# Substitutions in a minibinder against a MaoC-like protein

The target is a MaoC-like protein from Actinomycetes.

Target sequence: MKTYANLAEFESATGHELGPTDWVEVGQERINLFADATDDHQWIHVDPLRAKDGPFGGTIAHGLLTLSLLPRFMHELYSVEGVKMAINYGFNKARFITPVAVGAKIRASARVEQVTRVGDAVQATLITTIDIDGATKPAAVVESIVRYVG

Starting binder sequence: MRKMKVVFADTGLNHVENKGIKYVLVVQQIVYELENGMRLSHVVQYLTLKKDLTKERLKRIAISKFKRAAKRGGNKFTEEDKEMIEKYIDEVEL

A model of the two together, with the target as the first chain:
């Protein structure tokens, strides 16, 4: 956990490397909740019996589920004190490299790619790598945008 | 409808084999930008047989799903957006 004492300190964060976070297990219960929330009940995600005989030997998480954990990972990676609001402003790109099998553990590391002032806000671009315990390739690599209003 | 512009698209292919059958897990994404600079994303993920995988099928599914998603969000999906997505898919190695 890296703590920036204020927004001015964070403006100098370009090039900082953050993390890794602790591991998060992606269990079937979480996958089922995400399926209900997104109306994506494809058998590869929510049918353990069919998926056991399928190409992954079990169910896999939605690619979007992995992406949806970014705010949780960011809260574990760093904080900026003295701001009124932080906004997940979007992302420039995401690559989904390795499917996340049920029961796998994932974690994130990030690099602060750029921090710029945009009007009255400070905008950060971060490159986040989401790793899978025991895998040689990441689950995903995401370039995301956060905007701070202080 | 709000003006949007596709600024990124990607197609990931995860080849897997089970019991002699070759599958591909397809993950496709677009990122689009609104006039206020906000960027939004939509992702499509599906399993297909390797023998059924063609660039034409990748394009058809992506355009259908992403156009529908943009419309549900109140965003105008244009011919230029379609062409951009197709251009990204043309570069995919099957």

Every structure and outcome here comes from a computational model and its scoring, with nothing measured in the lab.

## Step 1: M38D

Q: What happens when M38D puts a negative charge on the binder's third strand?

A: Predicted binding is essentially unchanged. Methionine and aspartate both only graze the target's Y89, suggesting that this side chain contributes little. The starting design remains the parent sequence.

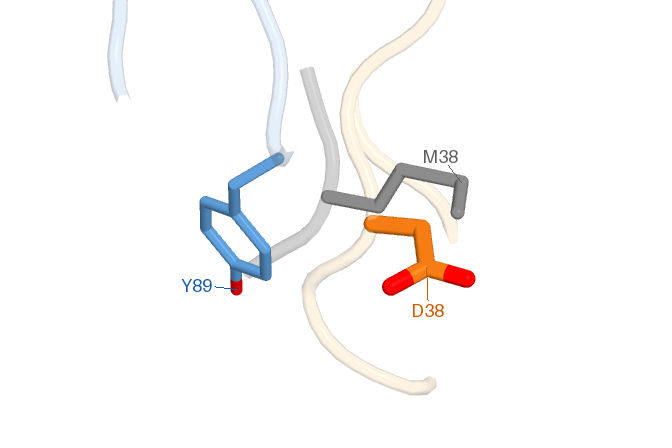
M38D beside target Y89, with the old side chain in gray, the new one in orange and the target in blue. Only one of the repeated predictions is pictured each time, with dashes for its possible hydrogen bonds; the discussion ignores those that don't recur across predictions.

## Step 2: L47M

Q: How does L47M, a swap to a flexible, unbranched side chain on the third strand, fare?

A: The variant is far less likely to bind, by the model. Leucine nestles against the target's W43, I44, P55 and F56, whereas with methionine the binder cannot be placed reliably. Both residues are hydrophobic, so shape probably matters here. L47 stays.

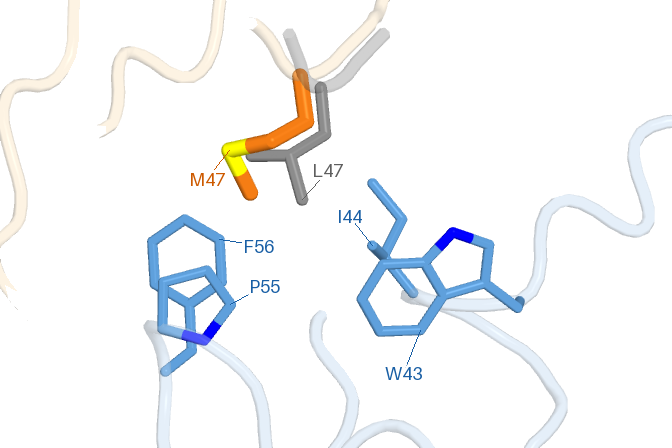
L47M with target W43, I44, P55 and F56.

## Step 3: L47F

Q: What about an aromatic ring at the same position, L47F?

A: Predicted binding is much weaker. Leucine's fit against the target's hydrophobic patch gives way to an uncertain complex. The ring may be too bulky or rigid for the space, and the parent sequence keeps leucine.

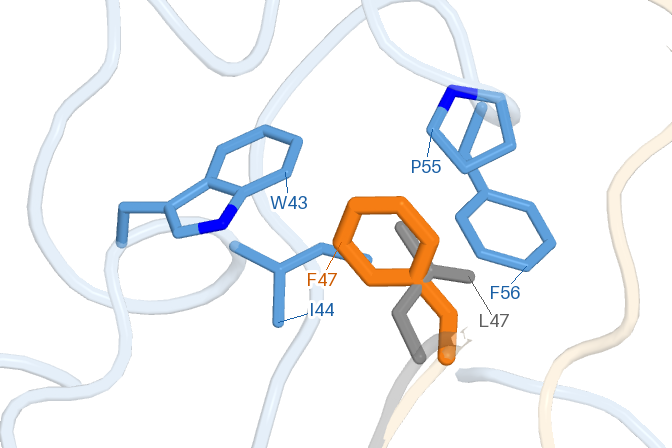
L47F amid target W43, I44, P55 and F56.

## Step 4: N18H

Q: What does N18H do on the binder's first strand?

A: It is predicted to boost binding. Asparagine hydrogen-bonds to the backbone of target D53 and G54 and rests against G54 and P55. Histidine keeps all but the G54 hydrogen bond, while elsewhere binder R39 gains a backbone-to-backbone hydrogen bond with target Y89. That pairing may help, as the local contacts alone do not explain the gain. H18 joins the parent sequence.

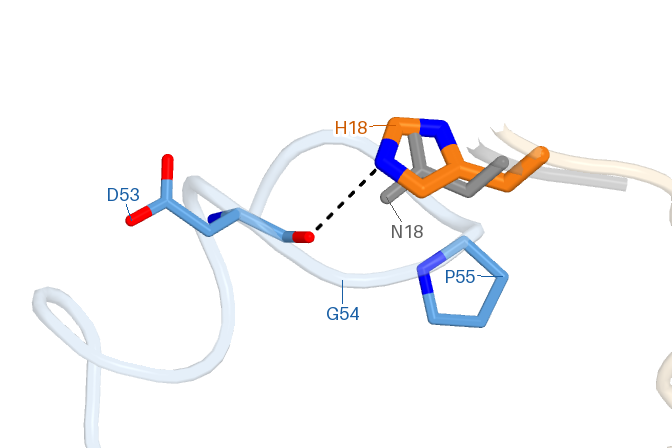
N18H beside target D53, G54 and P55.

## Step 5: Y23I

Q: How does the second strand respond to Y23I, which trades a ring for a branched side chain?

A: The result is far inferior by the score. Tyrosine lies against target P55, and with isoleucine the model finds no convincing arrangement. Aromatic faces pair well with proline rings, an interaction isoleucine probably cannot replace. Y23 is retained.

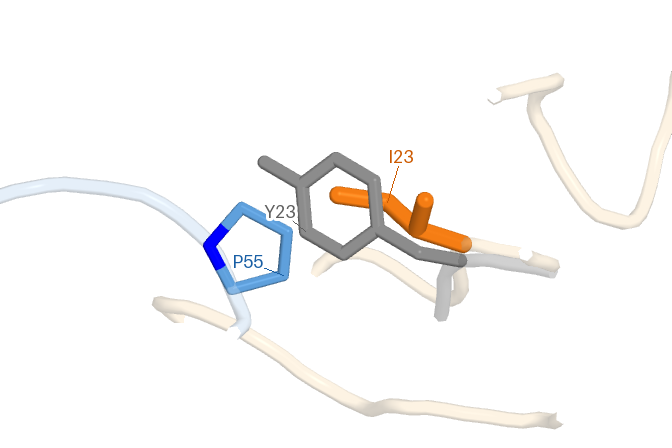
Y23I next to target P55.

## Step 6: H18L

Q: What if H18L makes binder position 18 purely hydrophobic?

A: This is predicted to diminish binding sharply. Histidine hydrogen-bonds to the target's D53 backbone and touches G54 and P55, while leucine leaves the binder's placement uncertain. Unlike histidine and asparagine, its side chain cannot form hydrogen bonds, a likely reason for the loss. H18 stays.

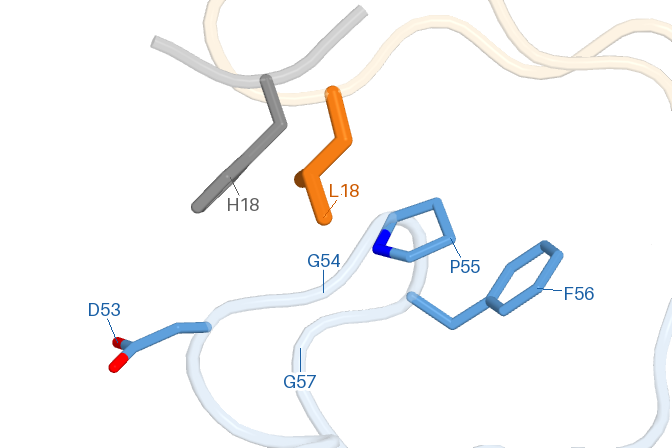
H18L alongside the target stretch from D53 to G57.

## Step 7: L47V

Q: Does the smaller side chain of L47V make a difference?

A: By the model, the variant is much less likely to bind. Its complex is too uncertain to read, but valine may be too short to reach across target W43, I44, P55 and F56 as leucine does. Together with methionine and phenylalanine, this points to a specific fit, and L47 is kept.

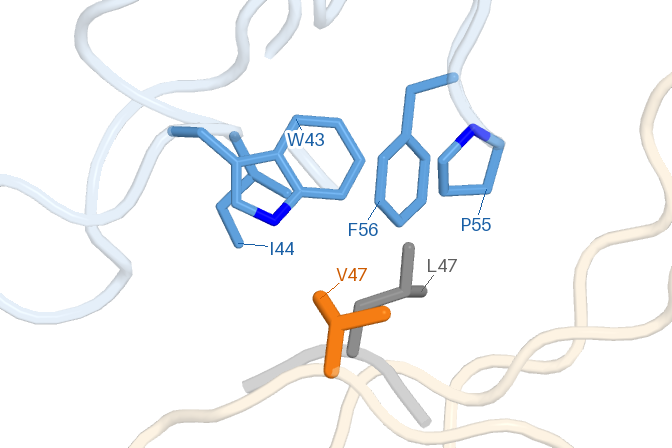
L47V with target W43, I44, P55 and F56.

## Step 8: L25A

Q: What comes of trimming a second-strand leucine with L25A?

A: Predicted binding is far weaker. Leucine contacts the target's F56, I60 and P99, and the alanine variant has no dependable binding position. A lone methyl group presumably leaves this nonpolar hollow unfilled. The parent sequence keeps L25.

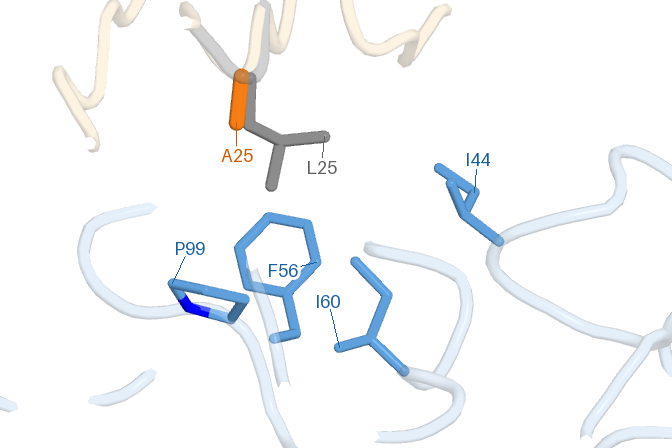
L25A overlaid on the parent's pose, with target I44, F56, I60 and P99.

## Step 9: Q29A

Q: And what comes of trimming a glutamine on that strand with Q29A?

A: The variant is superior by the score. Glutamine touches target A94 and hydrogen-bonds to its backbone, whereas alanine meets target F96. Relative to the parent sequence, binder F8 gains contact with target A94 and R95, and binder R39 with target F91. The smaller residue may let the surfaces settle closer. A29 is carried forward.

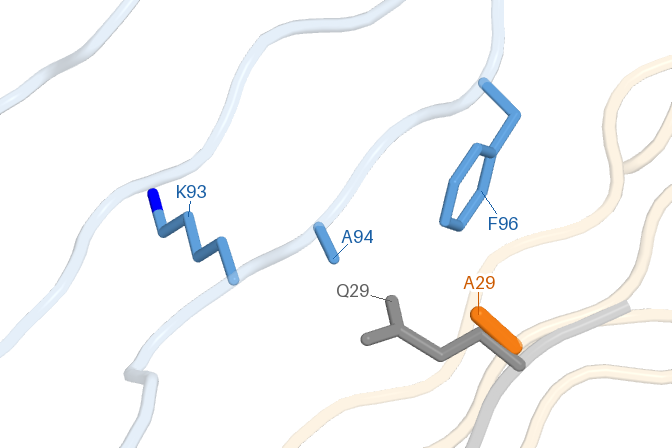
Q29A near target K93, A94 and F96.

## Step 10: H18L

Q: How does H18L behave with A29 now in place?

A: Again it is predicted to diminish binding greatly. In this parent sequence, histidine hydrogen-bonds to the backbone of target D53 and G54 and lies along both residues and P55. Leucine yields no trustworthy complex, reinforcing the idea that a polar group belongs here. H18 remains.

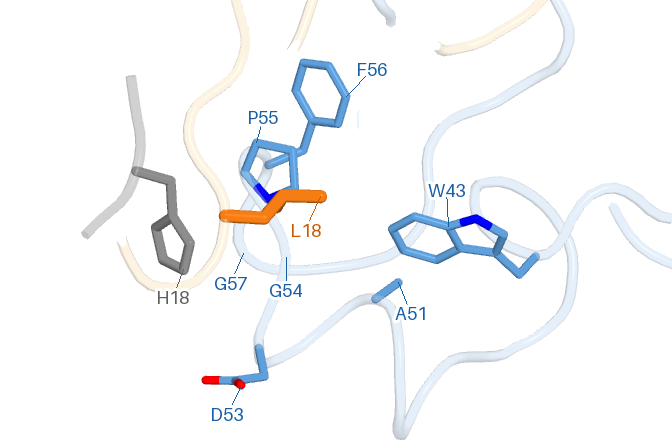
H18L overlaid on the parent's pose, with target residues including D53, G54 and P55.

## Step 11: F8A

Q: What is the effect of removing a first-strand ring with F8A?

A: Predicted binding is weaker. Phenylalanine covers target K93, A94 and R95, but alanine only brushes target N92. Binder A29 and R39 also lose their contacts with target F96 and F91, respectively, so the ring seems to help seat the neighboring strands. F8 stays.

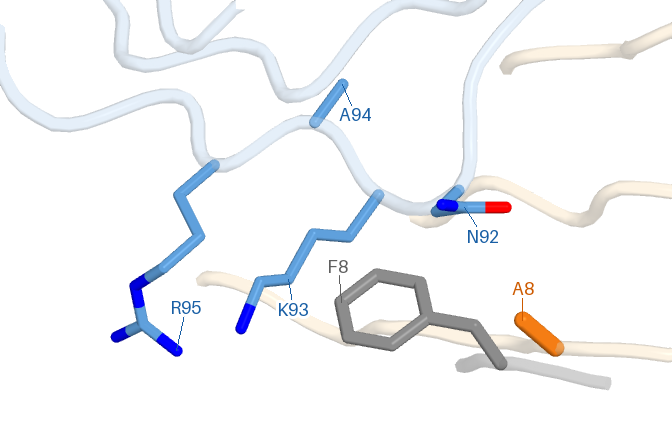
F8A beside target N92, K93, A94 and R95.

## Step 12: N14L

Q: How does N14L, a nonpolar replacement of similar size on the first strand, turn out?

A: It is far inferior by the score. Asparagine hydrogen-bonds to the target's I97 backbone and sits against P99, while the leucine variant cannot be docked with confidence. Leucine probably leaves that backbone group without a partner. N14 is kept.

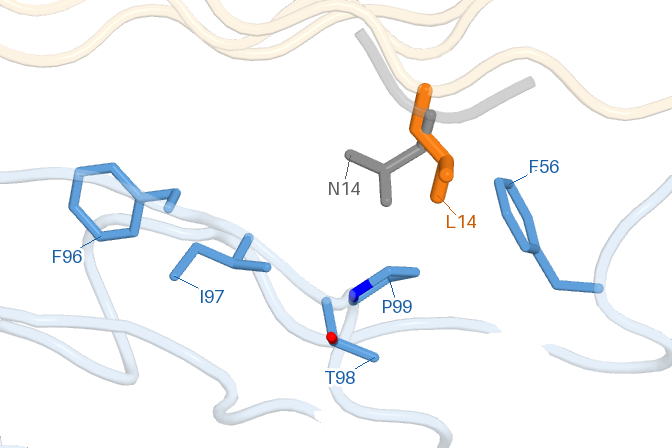
N14L with target F56, F96, I97, T98 and P99.

## Step 13: A29S

Q: What does adding a hydroxyl to the second strand with A29S do?

A: The variant is about as likely to bind, by the model. Serine keeps alanine's contact with target F96 and, like glutamine, hydrogen-bonds to the target's A94 backbone. Small size therefore appears to matter more than this bond. The parent sequence retains A29.

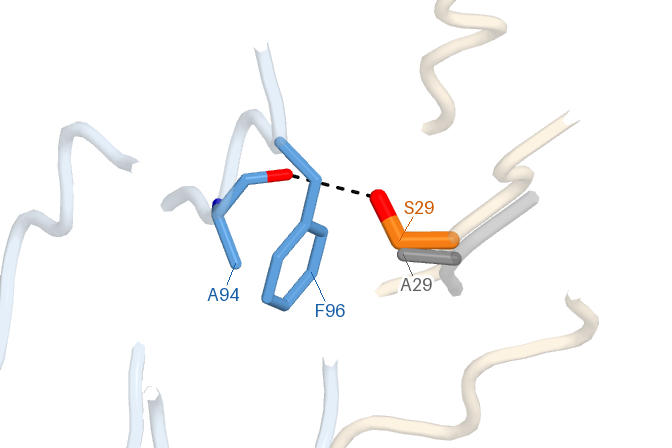
A29S near target A94 and F96.

## Step 14: D10E

Q: What happens when D10E lengthens an acidic side chain on the first strand?

A: The substitution is predicted to diminish binding. Aspartate touches target R95 and forms a salt bridge with it, whereas glutamate keeps the contact but loses the bridge. The extra methylene probably carries the charge out of position. D10 stays.

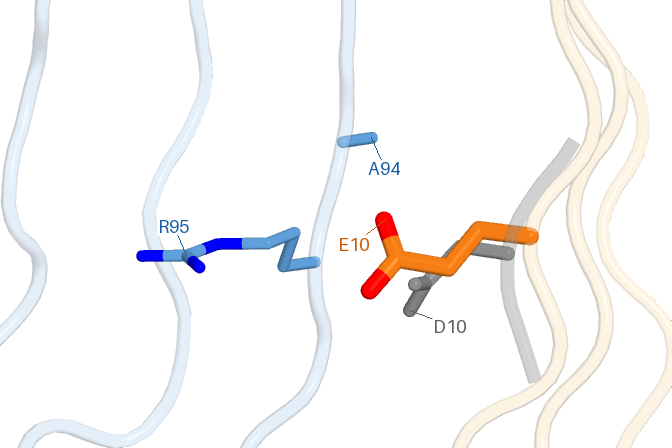
D10E beside target A94 and R95.

## Step 15: S41L

Q: How does S41L, a larger hydrophobic residue on the third strand, fare?

A: Predicted binding is much stronger. Serine hardly reaches target L67 and F91, while leucine presses against F91 and A94. Binder V31 now meets target F91, and binder R39 trades its packing against F91 for a backbone-to-backbone hydrogen bond, also reaching target I145. Binder A29 loses contact with target F96. Leucine plausibly fills a gap and helps the two proteins' strands pair. L41 is adopted.

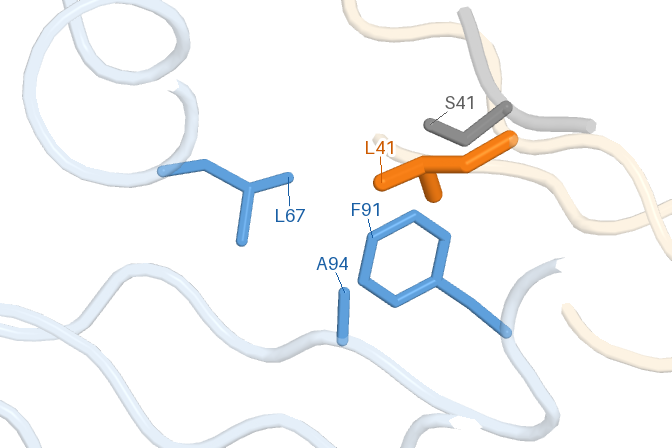
S41L with target L67, F91 and A94.

## What this target wants from a binder

The best design combines N18H, Q29A and S41L, and its predicted binding is far stronger than the starting design's.

Final sequence: MRKMKVVFADTGLNHVEHKGIKYVLVVQAIVYELENGMRLLHVVQYLTLKKDLTKERLKRIAISKFKRAAKRGGNKFTEEDKEMIEKYIDEVEL

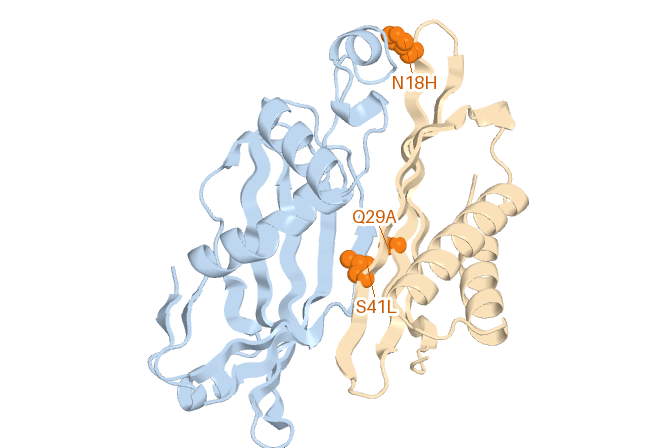
The final complex, with the target in pale blue, the binder in pale orange and side chains that differ from the start as orange spheres.

The predictions favor well-fitted hydrophobic side chains on the binder: L47 against target W43, I44, P55 and F56, L25 against F56, I60 and P99, and L41 against F91 and A94. They also favor aromatic rings at binder positions 8 and 23, facing the target's K93–R95 stretch and P55, respectively.

Among polar binder residues, the model prefers H18 and N14 for hydrogen bonds to the target's backbone, and D10 for a salt bridge with target R95. Binder position 29 does best with a small residue, alanine or serine, while position 38 tolerates aspartate in the starting design.

The predictions argue against replacing the binder's H18 or N14 with leucine, shrinking F8 or L25 to alanine, trading Y23 for isoleucine, or lengthening D10. At position 47, even methionine, phenylalanine and valine are best avoided, as the target appears to need leucine's shape as well as its hydrophobicity.